# Minibinder interface on a DUF427 domain-containing protein

This site on the DUF427 domain-containing protein from Nitratireductor sp. posed a problem of mixed chemistry. Acidic side chains lay beside exposed hydrophobic ones, so a binder had to cover nonpolar surface without burying charges unpaired. All structures and outcomes here were computed, and none was tested experimentally.

Target sequence: MFPETNPAPGFKMHPEHKVETRLYRGKVRVHADGTPVAETQYAVVVEETNHAPVYYIPFDDIDEQLLTPSNHVTRCPFKGKARYWNLKIGEHEIDNAVWAYETPYDEVLELAGLAAFFPNKVAVEVSDG

Starting 66-residue minibinder: MKKNIKKLEDFFKRAPKMSKKEQLKELQALRIKGLKDAVKSGKKGAIKAFVKYILFVKSVMREVRQ

This is the structural model for those sequences.
Amino acid sequence: MFPETNPAPGFKMHPEHKVETRLYRGKVRVHADGTPVAETQYAVVVEETNHAPVYYIPFDDIDEQLLTPSNHVTRCPFKGKARYWNLKIGEHEIDNAVWAYETPYDEVLELAGLAAFFPNKVAVEVSDG
Amino acid sequence: MKKNIKKLEDFFKRAPKMSKKEQLKELQALRIKGLKDAVKSGKKGAIKAFVKYILFVKSVMREVRQ
Repeated sequence: MFPETNPAPGFKMHPEHKVETRLYRGKVRVHADGTPVAETQYAVVVEETNHAPVYYIPFDDIDEQLLTPSNHVTRCPFKGKARYWNLKIGEHEIDNAVWAYETPYDEVLELAGLAAFFPNKVAVEVSDG
Repeated sequence: MKKNIKKLEDFFKRAPKMSKKEQLKELQALRIKGLKDAVKSGKKGAIKAFVKYILFVKSVMREVRQ
């Protein structure tokens, strides 16, 4: 459920902080232990002050059968509340490998319905297509 | 999506008569409505289709702020 307005509180305190989003013009693939997890040509790349770029992938392009819910929750003053999932591949489980902003702040509303992966927990491959 | 594009076109016709604050409010409402429509539809690929629209409207909002 999206509120009528949901402005990010962080920019008031940190007006110099930038969060830029764009459609990535290429392919993103995610593998865990050699198993394909996601593949898309519709990733949104987020470029944020003091952060490496992060590729957000539509849930339609993620193998949701491999996702199990996590109780972990974090809050970003610029993007909103992040929910997390584990990846389960056979008996192997990778804790909190996936996150999403289900009701992102107004400034990054385009992240709704997309999820990102930790590149230190899974292989994230970015190519021109 | 055609309805959202038509509403955006109507916005551009009215925008010269609007303040910056009014423009930003209406543009944000268009983004929110577009996402609500995509989520409500439940159709495969609806989010993908509206991502381009929402990002375009965001770019218009950035220009209005400058």

Substitutions always refer to the binder. Each design was compared with the parent sequence, the best found up to that point, and only an improvement was carried forward.

## Helices 2 and 3 around target L109 and E110

The predicted effect of Q28G+R31M+L35I was weaker binding. On binder helix 2, Q28 had hydrogen-bonded to target D106, R31 had bonded to that residue's backbone and formed a salt bridge with target E110, and L35 had rested on target L109 and A112. The variant had no reliable pose, but glycine and methionine could not have supplied those polar links.

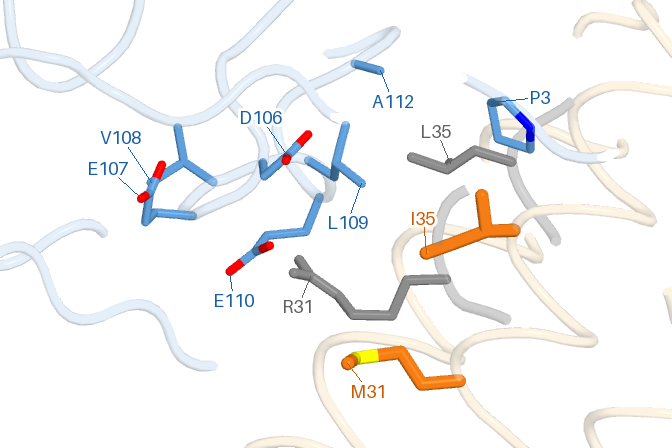
L35I and R31M near target D106, L109, E110 and A112, with old side chains gray, new ones orange and target residues blue. Here and below, any dashes link polar atoms that lie close in one sampled model; some don't hold up in repeat predictions, and the text doesn't count them.

I32T+G45F was predicted to underperform the parent sequence. Binder I32 had packed against target L109, while the backbone of binder loop residue G45 had hydrogen-bonded to target D60. The new placement was uncertain. Threonine offered less nonpolar surface, and phenylalanine may have strained the loop.

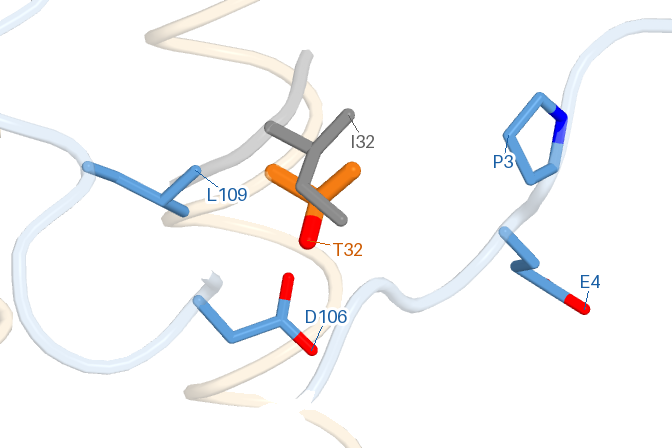
I32T near target P3, E4, D106 and L109.

I32E+I54H+L55K was computed to be a worse binder. Binder I32 had covered target L109, I54 had lain against target E110, and L55 had contacted target T21, R22, L23 and E110. The variant could not be placed with confidence, perhaps because charged or polar groups were costly to bury here.

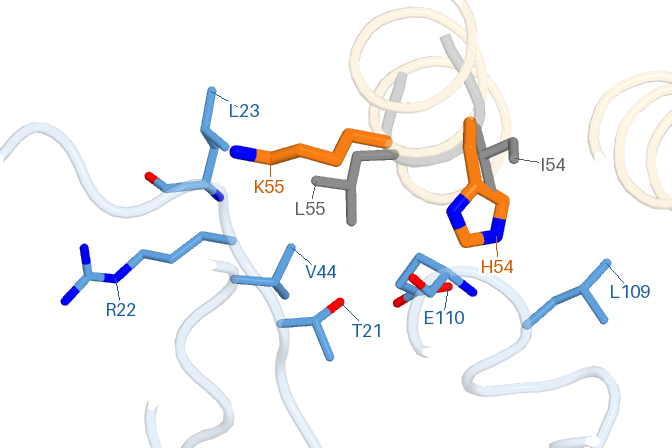
L55K and I54H, overlaid on the earlier pose, near target T21, R22, L23 and E110.

R31G+I47W hurt predicted binding. Glycine removed the arginine that had spanned target D106, L109 and E110, and tryptophan added bulk to helix 3 where I47 had only grazed target A112 and L114. No dependable pose emerged, and either change could have been responsible.

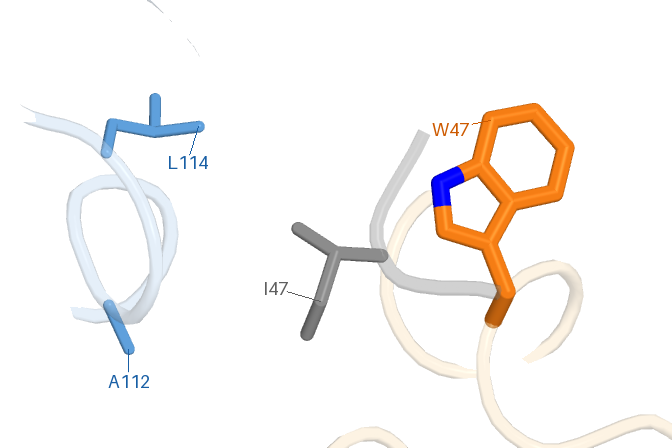
I47W, overlaid on the earlier pose, near target A112 and L114.

The model suggested that I32H+K52V left predicted affinity far higher than before, and this became the parent sequence. Histidine kept isoleucine's contact with target L109 and added a hydrogen bond to target D106, plausibly suiting a spot between nonpolar and acidic surface. Valine only brushed target L23 and Y42, where lysine had packed. Neither substitution was tried alone.

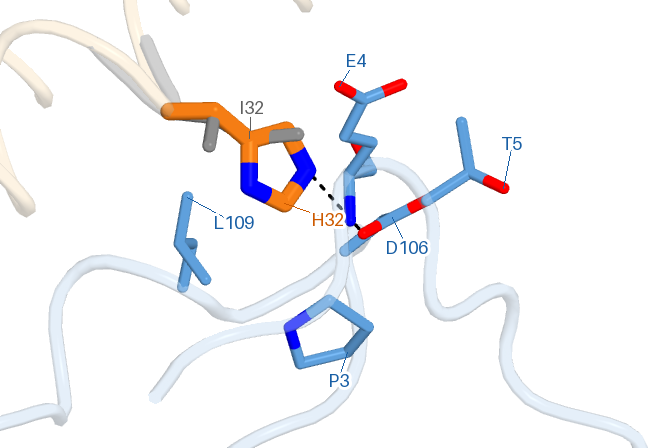
I32H near target P3, E4, D106 and L109.

## Helix 3, the target strand at T21 to L23 and neighboring contacts

The expected effect of K21E+V52K was weaker binding. The restored binder K52 again lay against target L23 and Y42, while binder position 21 had no lasting contact before or after. The contacts did not explain the loss.

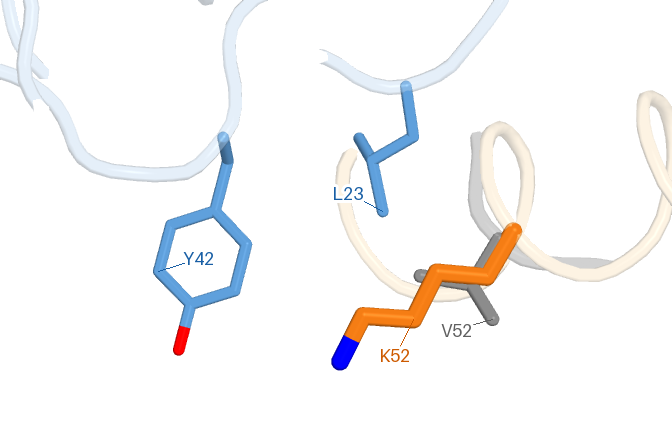
V52K near target L23 and Y42.

Q28F+K48Y+L55S fell far below the parent sequence in the prediction. Binder Q28 had touched target D106, and binder K48 had lain across target Y42 and P58 while pairing with D61. No trustworthy pose remained. Tyrosine lacked the charge for that salt bridge, and serine was probably too small and polar to replace leucine against the target strand.

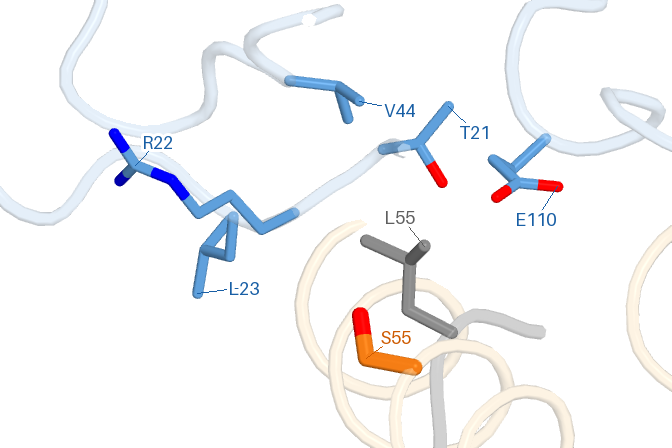
L55S near target T21, R22, L23 and E110.

L35I+L55H was modelled as a far worse binder. Binder position 35 kept target A112 but exchanged target L109 for F2. Histidine at 55 kept target R22, L23 and E110 but exchanged T21 for V44. Both side chains still reached the target, so poorer shape matching or burial of the polar ring may have mattered.

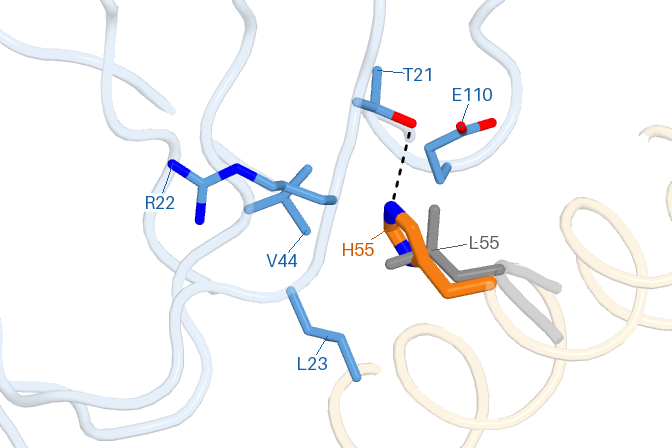
L55H near target T21, R22, L23, V44 and E110.

V39F+I54K greatly hurt predicted binding. Binder V39 had made no stable contact, whereas I54 had rested on target L109 and E110. The variant's placement was unresolved, so nothing showed that lysine could pair with the nearby glutamate. The bulky phenylalanine might also have disturbed the binder itself.

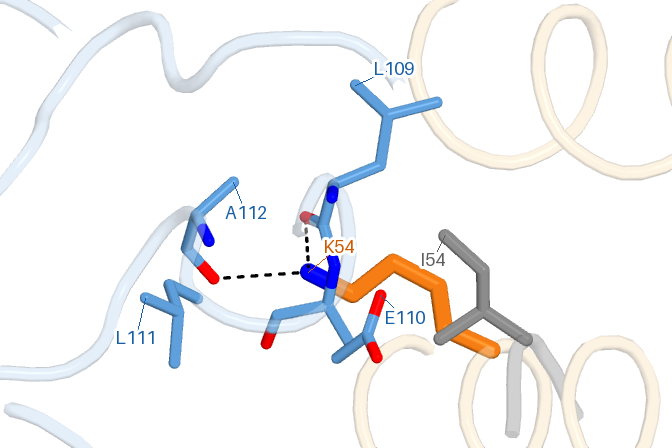
I54K near target L109, E110 and A112.

L35P+L55A left modelled affinity far lower than before. The two leucines had covered target L109 and A112 on one side, and the target strand and E110 on the other. No reliable pose was found. Proline probably disrupted helix 2, and alanine offered little of leucine's packing surface.

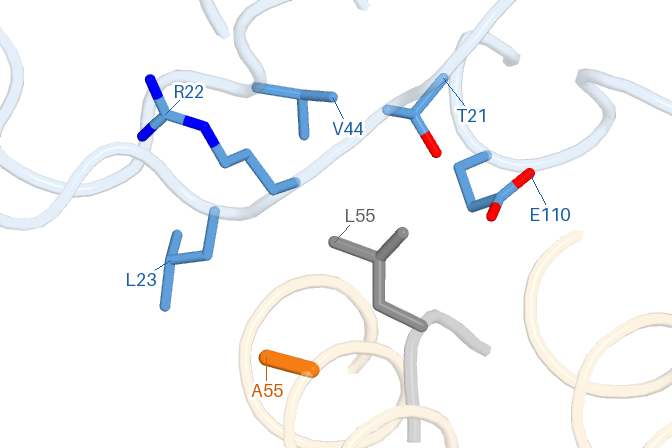
L55A near target T21, R22, L23 and E110.

## The binder loop and the acidic parts of the site

The predicted effect of H32D+K44H was much weaker binding. Binder H32 had bonded to target D106 and touched L109, while binder K44 had only skimmed target D60. The new pose was uncertain, but an aspartate so close to target D106 would plausibly have been repelled.

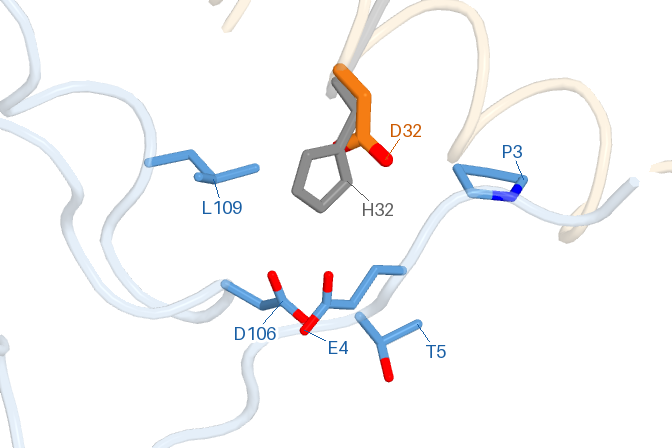
H32D near target E4, D106 and L109.

K44Y+L55V was computed to underperform the parent sequence by a wide margin. Tyrosine lay against target D60 more fully than lysine had, while valine lost leucine's contact with target T21. Binder V52 gained packing against target L23, and binder R62 paired with target E20, yet these additions did not compensate. Valine's shorter reach and lower helix propensity may have contributed.

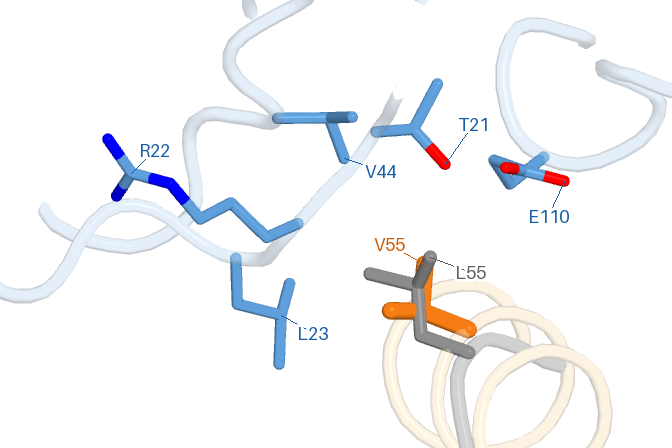
L55V near target T21, R22, L23 and E110.

V52K+I54S+R62K was predicted to be a better binder and became the parent sequence. Serine replaced isoleucine's nonpolar contacts with a hydrogen bond to target E110. Binder K62 formed a salt bridge with target E20 that the parent's arginine had not held, and binder K52 settled against target Y42. Binder K36, F50 and V51 also gained contacts with target F2, L109 and E110, respectively. The small serine may have let helix 3 sit closer, although its contribution was not isolated.

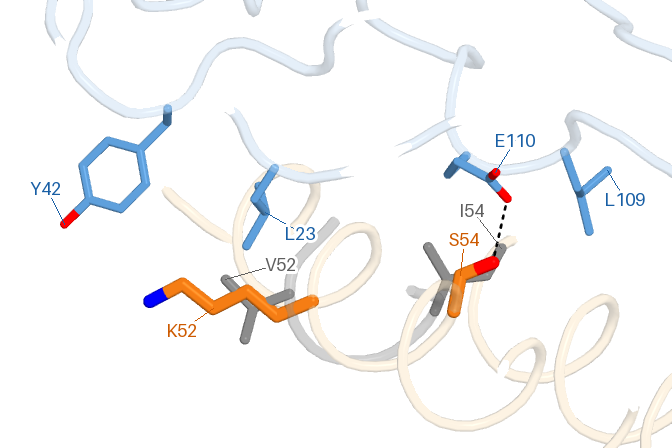
I54S and V52K near target L23, Y42, L109 and E110.

Q28N+L55W+K58R hurt computed binding. Asparagine kept the hydrogen bond to target D106 but lost glutamine's packing, and arginine preserved lysine's links to target T21, E107 and E110. Tryptophan only grazed the patch that leucine had covered, suggesting it was too large to seat there. Binder S54 gained packing against target E110, but binder K62 lost its salt bridge.

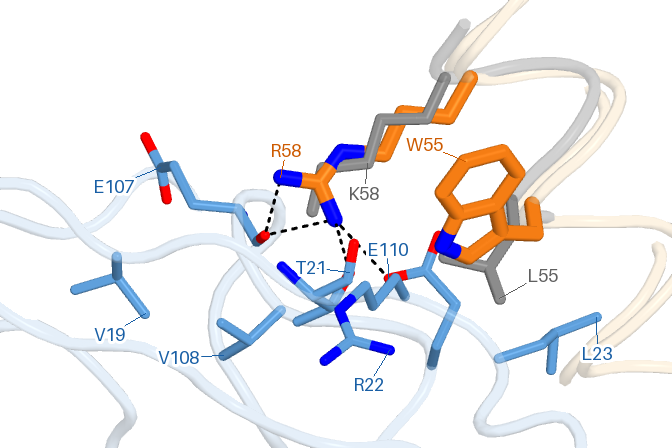
L55W and K58R near target T21, R22, L23, E107 and E110.

## Helix 2 and the target N-terminus

E9K+H32I left predicted affinity higher than before, and both substitutions were carried forward. Histidine had by then been bonding to target D106 and the backbone of E4. Isoleucine gave up those bonds and lay against target P3, T5 and L109. Binder K25 and A29 took over target F2 from binder K36, with A29 also touching target P3. Binder position 9 made no steady contact either way, though its added positive charge may have suited the acidic target.

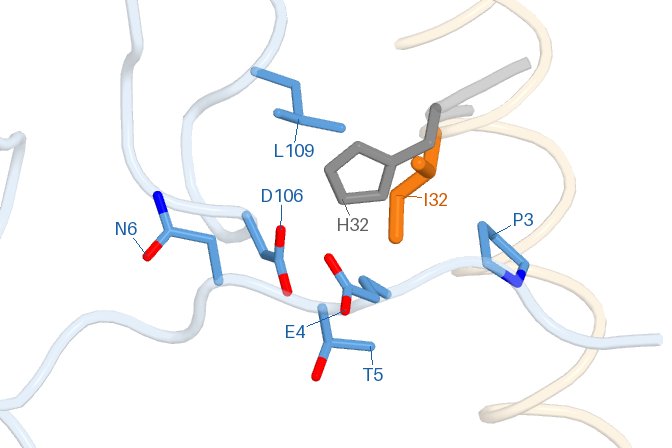
H32I near target P3, E4, T5, D106 and L109.

The expected effect of A29R+K58R was much weaker binding. Arginine at 29 lost alanine's contacts with target F2 and P3, perhaps for lack of room. Binder K25 left target F2, and binder I32 left target P3 and L109. Arginine at 58 retained target T21 and E110 but lost the bond to the E107 backbone. New contacts from binder L35 and S54, to target F2 and E110 respectively, did not make up the difference.

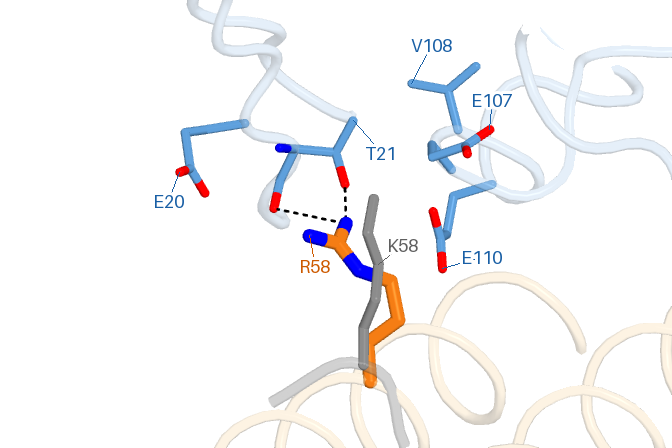
K58R near target T21, E107 and E110.

## The whole interface

The best design came from the E9K+H32I step. It was predicted to bind far better than the start, with a confidently modelled interface. Because positions 32 and 52 had returned to their original residues, its net change was E9K+I54S+R62K.

Final sequence: MKKNIKKLKDFFKRAPKMSKKEQLKELQALRIKGLKDAVKSGKKGAIKAFVKYSLFVKSVMKEVRQ

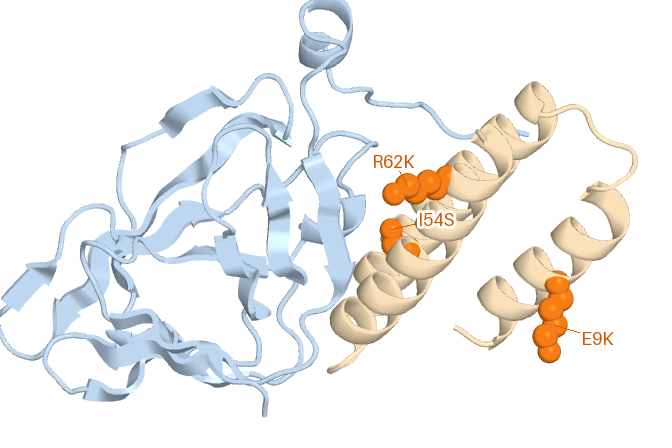
The final complex, with the target pale blue, the binder pale orange and side chains that differ from the start as orange spheres.

The predictions favored polar partners for the target's acids. Binder R31, S54 and K58 surrounded target E110, binder Q28 and R31 met target D106, and binder K48 paired with target D61. They also favored moderate-sized aliphatic side chains, with binder L55 on the target strand, I32 against target P3 and L109, and L35 on target A112. A small residue at binder position 29 suited target F2 and P3. Histidine at 32 and valine at 52 were workable in an earlier background, and the K62 salt bridge was absent from the final interface.

Every design that replaced binder L55, L35 or R31 fared worse, as did those with an acid at 32 or arginine at 29 or 58. Since substitutions always came in groups, these were trends rather than isolated effects, but the predictions favored avoiding all of those changes.